# Designing a minibinder against the bacterial bleomycin resistance protein

Target, bleomycin resistance protein: MDVEDLAQLLHETAEHHGSFEAIAPPHDWWDWYAAYMRARESGSPPDDASAAAGRYMAEVKHVVVSPV

Starting binder: MSLNALKELMKFAADILDKKGIDSSKDGPKFLINIKKTIATLRKKGLSLSKSNVKRYFDKAIGDDPELKKISDSDAFRLARKVVRFLEEAKKNS

Co-folded model of the target and the binder:
């Protein structure tokens, strides 16, 4: 990954994090970003990477969206 | 690429903003994006990663952003060096 690819990925990540942030309690943004970006680099498409980041936040960081 | 390495880089950027009283949840990603654009520009132009070069092209990248304009040349340089180290580590592990 070069520096130009990383900047583009960060921009994309910020856009998708906006949807998570709208429904999530307060959290450390770098946790979601890192999980999303790792999934994208591993070849996951954007929707799957968002799902992976959400699972990481819920299971590892204990940040849960969708209150009952 | 290491999840922890990504988190440490982003947290490093967030900590710089926090010391300036800037909300990193809003401006942290933008700070990091513009530093990476700055590095890309310096590499494309064949310019060294110096404090003055980083500040010059970081200021161009951020335009009139009221929060990112608060970032000192020293802090922009520190993040730029951290980003370069991160990219070098990522290449070694690929």
């Amino acid at each position: 990954m070069d520096v130009e690819d990383l900047a583009q990925l960060l921009h994309e990540t910020a856009e998708h994090h906006g949807s998570f942030e709208a429904i999530a309690p307060p959290h450390d943004w770098w946790d979601w970003y890192a999980a999303y970006m790792r999934a994208r680099e591993s070849g996951s498409p954007p929707d799957d990477a968002s799902a992976a980041a959400g699972r990481y936040m819920a299971e590892v960081k204990h940040v849960v969206v969708s209150p009952v | 690429m290491s999840l922890n390495a990504l988190k440490e880089l982003m947290k490093f950027a967030a900590d710089i903003l926090d010391k300036k009283g800037i909300d990193s949840s809003k401006d942290g990603p933008k700070f990091l994006i513009n530093i990476k654009k700055t590095i890309a520009t310096l590499r494309k132009k064949g310019l060294s990663l110096s404090k003055s070069n980083v500040k010059r092209y970081f200021d161009k990248a951020i335009g009139d952003d009221p929060e990112l304009k608060k970032i000192s040349d020293s802090d922009a340089f520190r993040l730029a060096r951290k980003v370069v180290r991160f990219l070098e580590e990522a290449k070694k592990n690929s």

All structures and outcomes here are computed rather than measured, with each effect drawn from a comparison of predicted interfaces.

## Around target W30, L10 and V3

The first step, K11→D in binder helix 1, is expected to hurt. Lysine lies against target W30, whereas the aspartate variant cannot be placed on the target with confidence. The long hydrocarbon stem of lysine can cover an indole ring while keeping its charge in water, which the short aspartate probably cannot do. The starting sequence remains the working design.

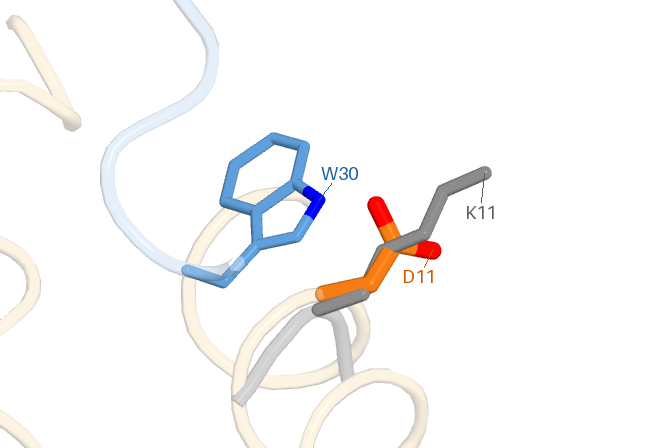
Binder K11→D beside target W30, with the old side chain in gray, the new one in orange and the target in blue. Here and below, any dashes link polar atoms that lie close in one sampled model; the text goes by what most predictions agree on, which may be fewer bonds.

With L32→M in binder helix 2, predicted binding is essentially unchanged. Leucine rests on target L10, and the more flexible methionine only grazes it. Loosening this nonpolar contact appears to cost little, but nothing is gained, so L32 stays.

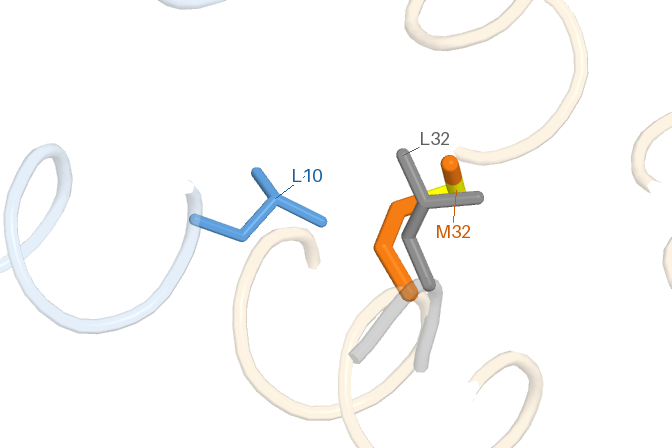
Binder L32→M beside target L10.

Farther along the same helix, R43→Q makes no appreciable difference to the prediction. Arginine and glutamine both just brush target V3, which suggests a peripheral position where the positive charge does little. The working design keeps R43.

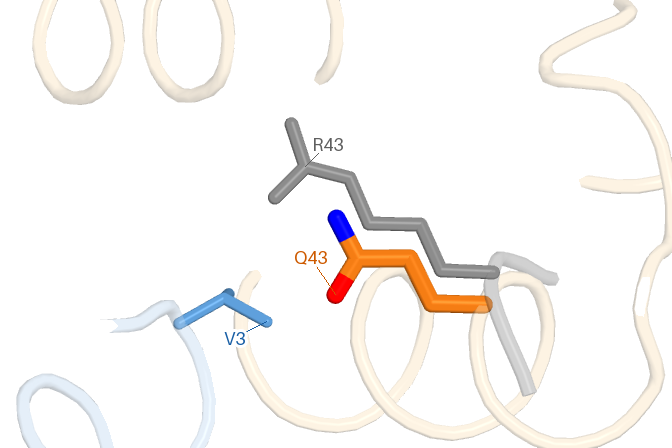
Binder R43→Q near target V3.

Back in binder helix 1, A14→G also leaves predicted binding about level. The alanine methyl group sits against target W30, while glycine, lacking a side chain, scarcely reaches target W29. Elsewhere, binder M10 picks up target A34 and binder A40 loses target E4. These shifts may offset one another or may each be minor, and the substitution is not adopted.

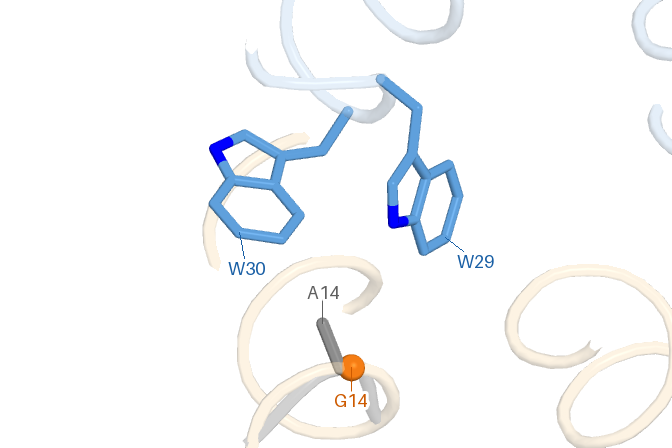
Binder A14→G with target W29 and W30.

## The target surface from W29 to R38, and beyond

The substitution M10→L in binder helix 1 is expected to help. Methionine nestles among target W29, W30, Y33 and M37. Leucine keeps the aromatic partners and exchanges target M37 for A34. Binder L6 also gains target R38, while binder L32 and A40 lose target L10 and E4, respectively. A branched, less flexible side chain plausibly fits this nonpolar patch better and gives up less freedom on burial. Leucine enters the working design.

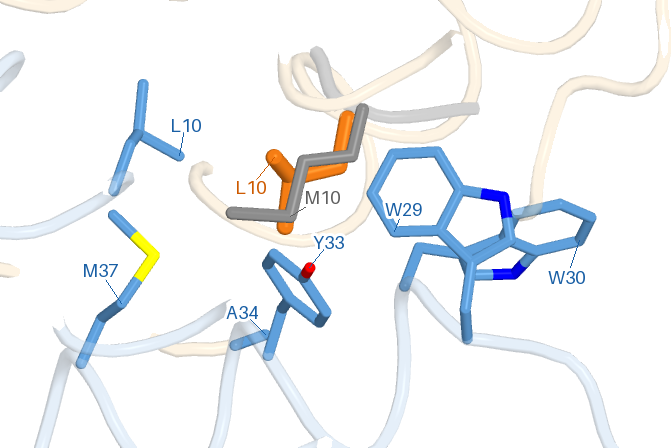
Binder M10→L among target L10, W29, W30, Y33, A34 and M37.

Predicted binding is reduced by L3→E, near the start of binder helix 1. Leucine covers target A34, A35, R38 and Y56. Glutamate still meets A34 and R38, even forming a salt bridge with the arginine, but gives up A35 and Y56. Binder K7 shifts from target A34 to W30, and binder L6 and L87 lose target R38 and L6, respectively. The ion pair apparently cannot repay the lost packing and the cost of drawing a carboxylate out of water, so L3 is retained.

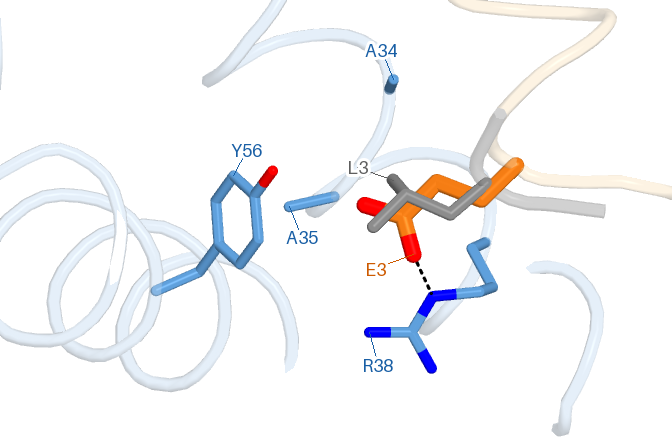
Binder L3→E with target A34, A35, R38 and Y56.

In binder helix 3, D59→N is predicted to be neutral. Neither the acid nor the amide makes a lasting contact with the target, so the charge has no direct partner to lose. Binder L6 slips off target R38 without evident penalty. The working design keeps D59.

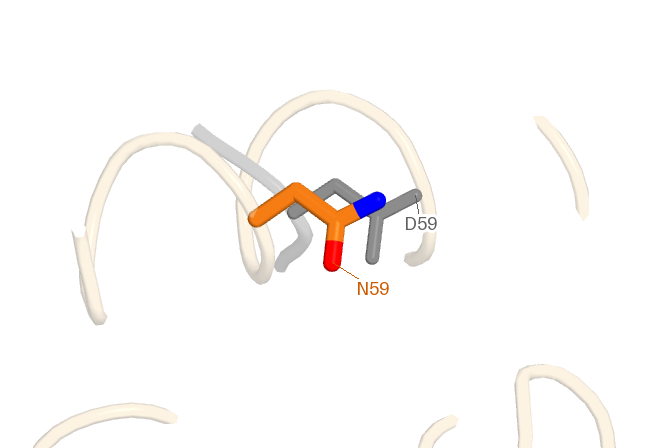
Binder D59→N, with no target residue close enough to be drawn.

Predicted binding improves with S24→N in binder helix 2. Serine and asparagine both make a backbone hydrogen bond and further hydrogen bonding to target W29, so the local contacts do not explain the gain. Binder L32 does return to target L10, but the L32→M step suggests that this contact is worth little by itself. N24 is carried forward alongside binder L10.

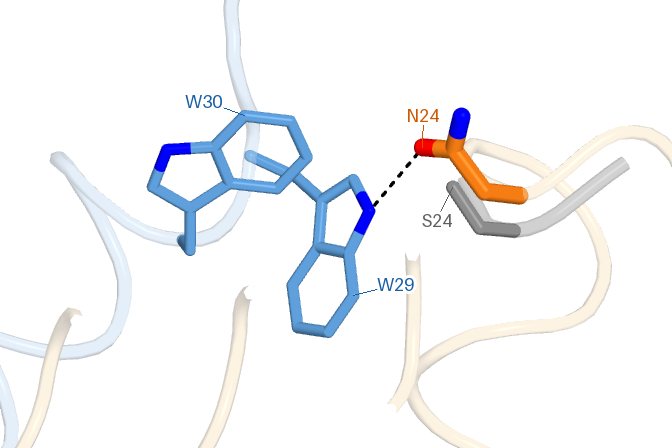
Binder S24→N beside target W29 and W30.

## Binder helix 2 and the target's N-terminal helix

The next step, K36→L, improves predicted binding greatly. Lysine stretches across target V3, L6, A7 and L10, a wholly nonpolar group with no partner for its charge. Leucine keeps target V3, L6 and A7 but loses L10, and binder L87 parts from target L6. The likely benefit is that this patch can now be covered without stripping water from an amino group. The chemistry of a contact can thus outweigh its extent, and L36 joins the working design.

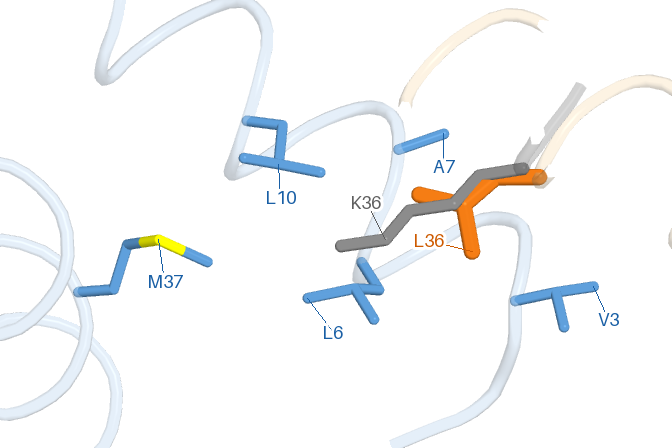
Binder K36→L with target V3, L6, A7, L10 and M37.

One helical turn earlier, I33→K leaves predicted binding much as it is. Isoleucine lies against target L10 and H11, whereas lysine makes only glancing contact with target L10. This position seems more tolerant of charge than binder position 36, perhaps because the side chain can turn toward solvent. I33 stays.

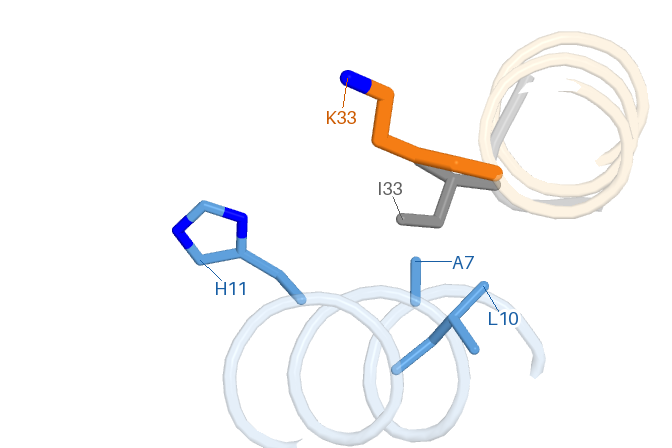
Binder I33→K near target A7, L10 and H11.

The substitution L36→Y is expected to hurt severely. Tyrosine touches target V3, L6 and A7, as leucine does, and also reaches target L10, while binder L87 regains target L6. These are the contacts seen with lysine, which also fares far worse than leucine. A reasonable inference is that the site suits a compact nonpolar side chain and accommodates a longer one with a polar tip poorly. Leucine keeps its place.

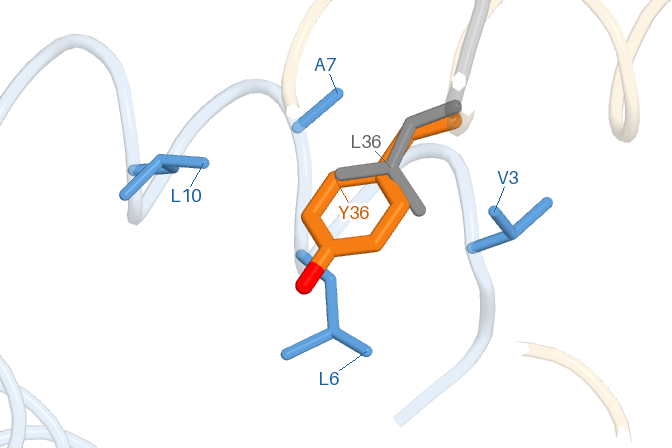
Binder L36→Y with target V3, L6, A7 and L10.

Little changes in the prediction with I39→L. Both isomers rest on target V3, offering it a similar amount of hydrocarbon. A salt bridge appears between binder R43 and target D2 but brings no net advantage, as is common for ion pairs that compete with water. The working design retains I39.

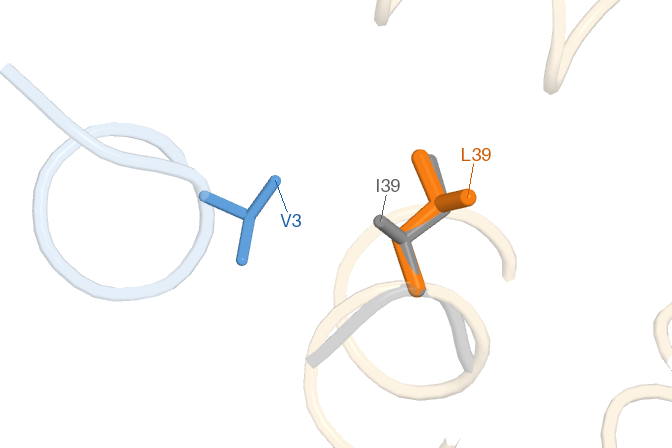
Binder I39→L beside target V3.

## Around target W29 and the binder's N terminus

In binder helix 2, P29→I reduces predicted binding. Isoleucine meets target W29 and Y33 just as proline does, but other contacts open: binder A14 leaves target W29, binder L32 leaves target L10, and binder I39 leaves target V3. Proline stacks well on aromatic rings and restricts the backbone, so it may set a local shape that lets both binder helices seat properly. P29 is kept.

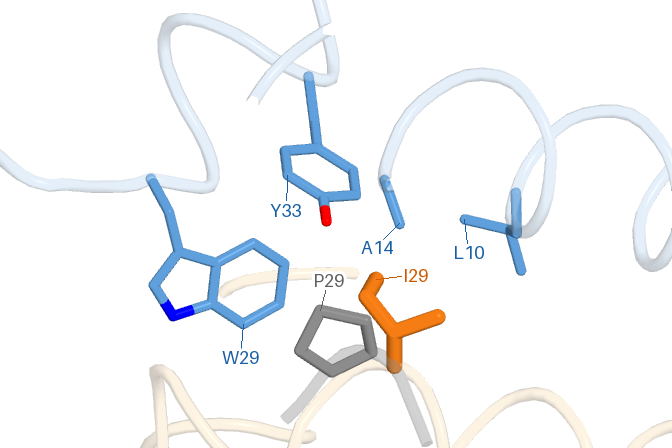
Binder P29→I among target L10, A14, W29 and Y33.

At the binder's N-terminal loop, M1→K is expected neither to help nor to hurt. Methionine touches target M1 and E41 and makes a backbone hydrogen bond to E41, while lysine holds no stable contact. Chain ends are often mobile, which may be why these interactions seem dispensable. The substitution is set aside.

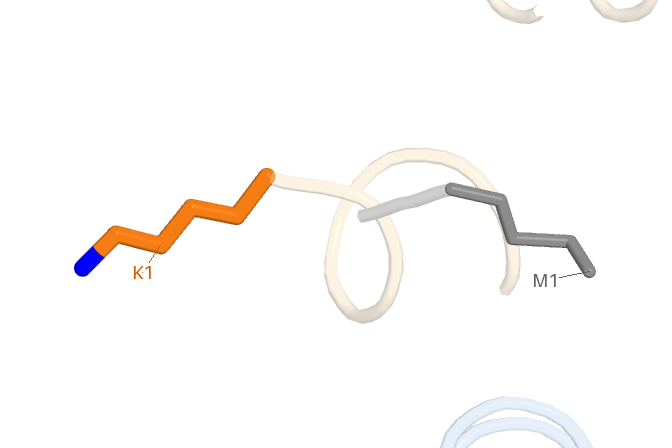
Binder M1→K, with the old binder laid onto the new pose and no target residue close enough to be drawn.

Predicted binding holds steady with L3→I in binder helix 1. Isoleucine preserves leucine's contacts with target A34, A35, R38 and Y56, although binder A14 loses target W29. Taken with L3→E, this suggests that nonpolar character matters more here than where the side chain branches. Leucine remains in the working design.

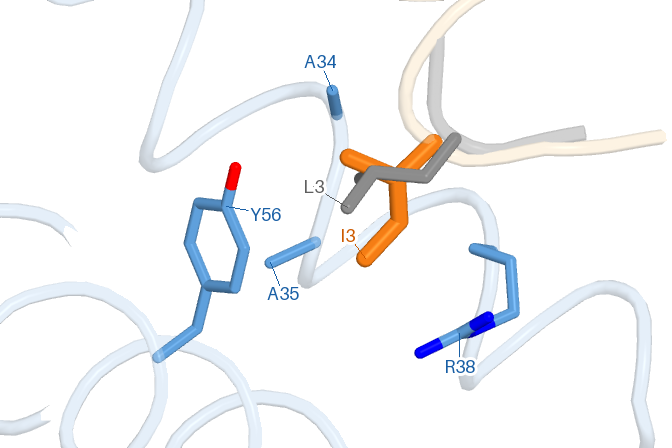
Binder L3→I with target A34, A35, R38 and Y56.

The substitution S25→I in binder helix 2 lowers predicted binding. Serine only skims target W29, and isoleucine skims both W29 and target E21. Such faint contacts do not settle the cause, though a bulky nonpolar group left largely unburied near a carboxylate may be unfavorable. S25 stays.

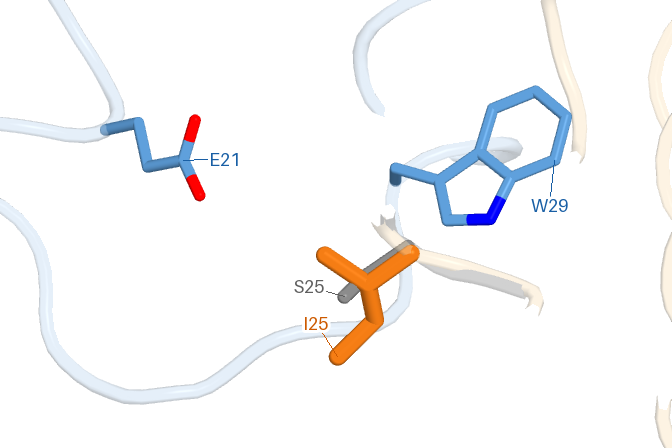
Binder S25→I near target E21 and W29.

## The interface as a whole

The best design carries M10→L, S24→N and K36→L. Its predicted binding is far better than that of the starting binder, and its interface is modelled with confidence.

Final binder: MSLNALKELLKFAADILDKKGIDNSKDGPKFLINILKTIATLRKKGLSLSKSNVKRYFDKAIGDDPELKKISDSDAFRLARKVVRFLEEAKKNS

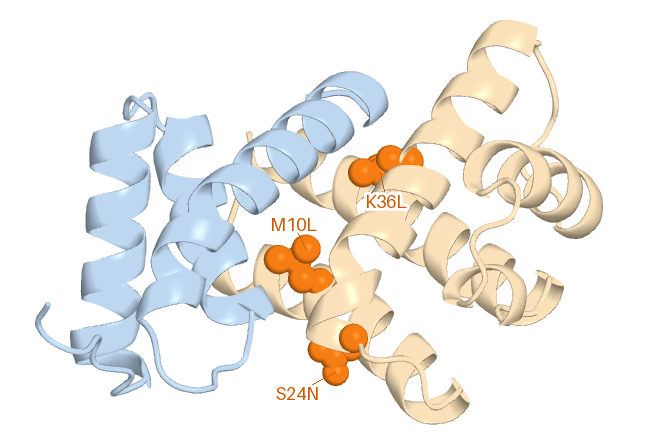
The final complex, with the target in pale blue, the binder in pale orange and the side chains that differ from the start as orange spheres.

The predictions favor a binder that covers two largely nonpolar surfaces with aliphatic side chains of moderate size. On the target's N-terminal helix, V3, L6 and A7 are best served by leucine at binder position 36, the source of the largest gain. On the other surface, target W29, W30, Y33 and A34 favor leucine over methionine at binder position 10, while target A34, A35, R38 and Y56 accept leucine or isoleucine at binder position 3.

Around the target's tryptophans, the preferred binder residues are lysine at 11 to lie along W30, asparagine at 24 to hydrogen bond with W29, the small, polar serine at 25, and proline at 29 against W29 and Y33. The final model also has salt bridges from binder K7 to target D31 and from binder K44 to target E4, though no step tests their worth. Binder positions 1, 14, 32, 33, 39, 43 and 59 each tolerate the one alternative tried.

In the binder, the predictions argue against lysine or tyrosine at 36, acidic side chains at 3 and 11, and isoleucine at 25 or 29. They favor matching each side chain to the size and polarity of its patch over simply adding contacts or salt bridges.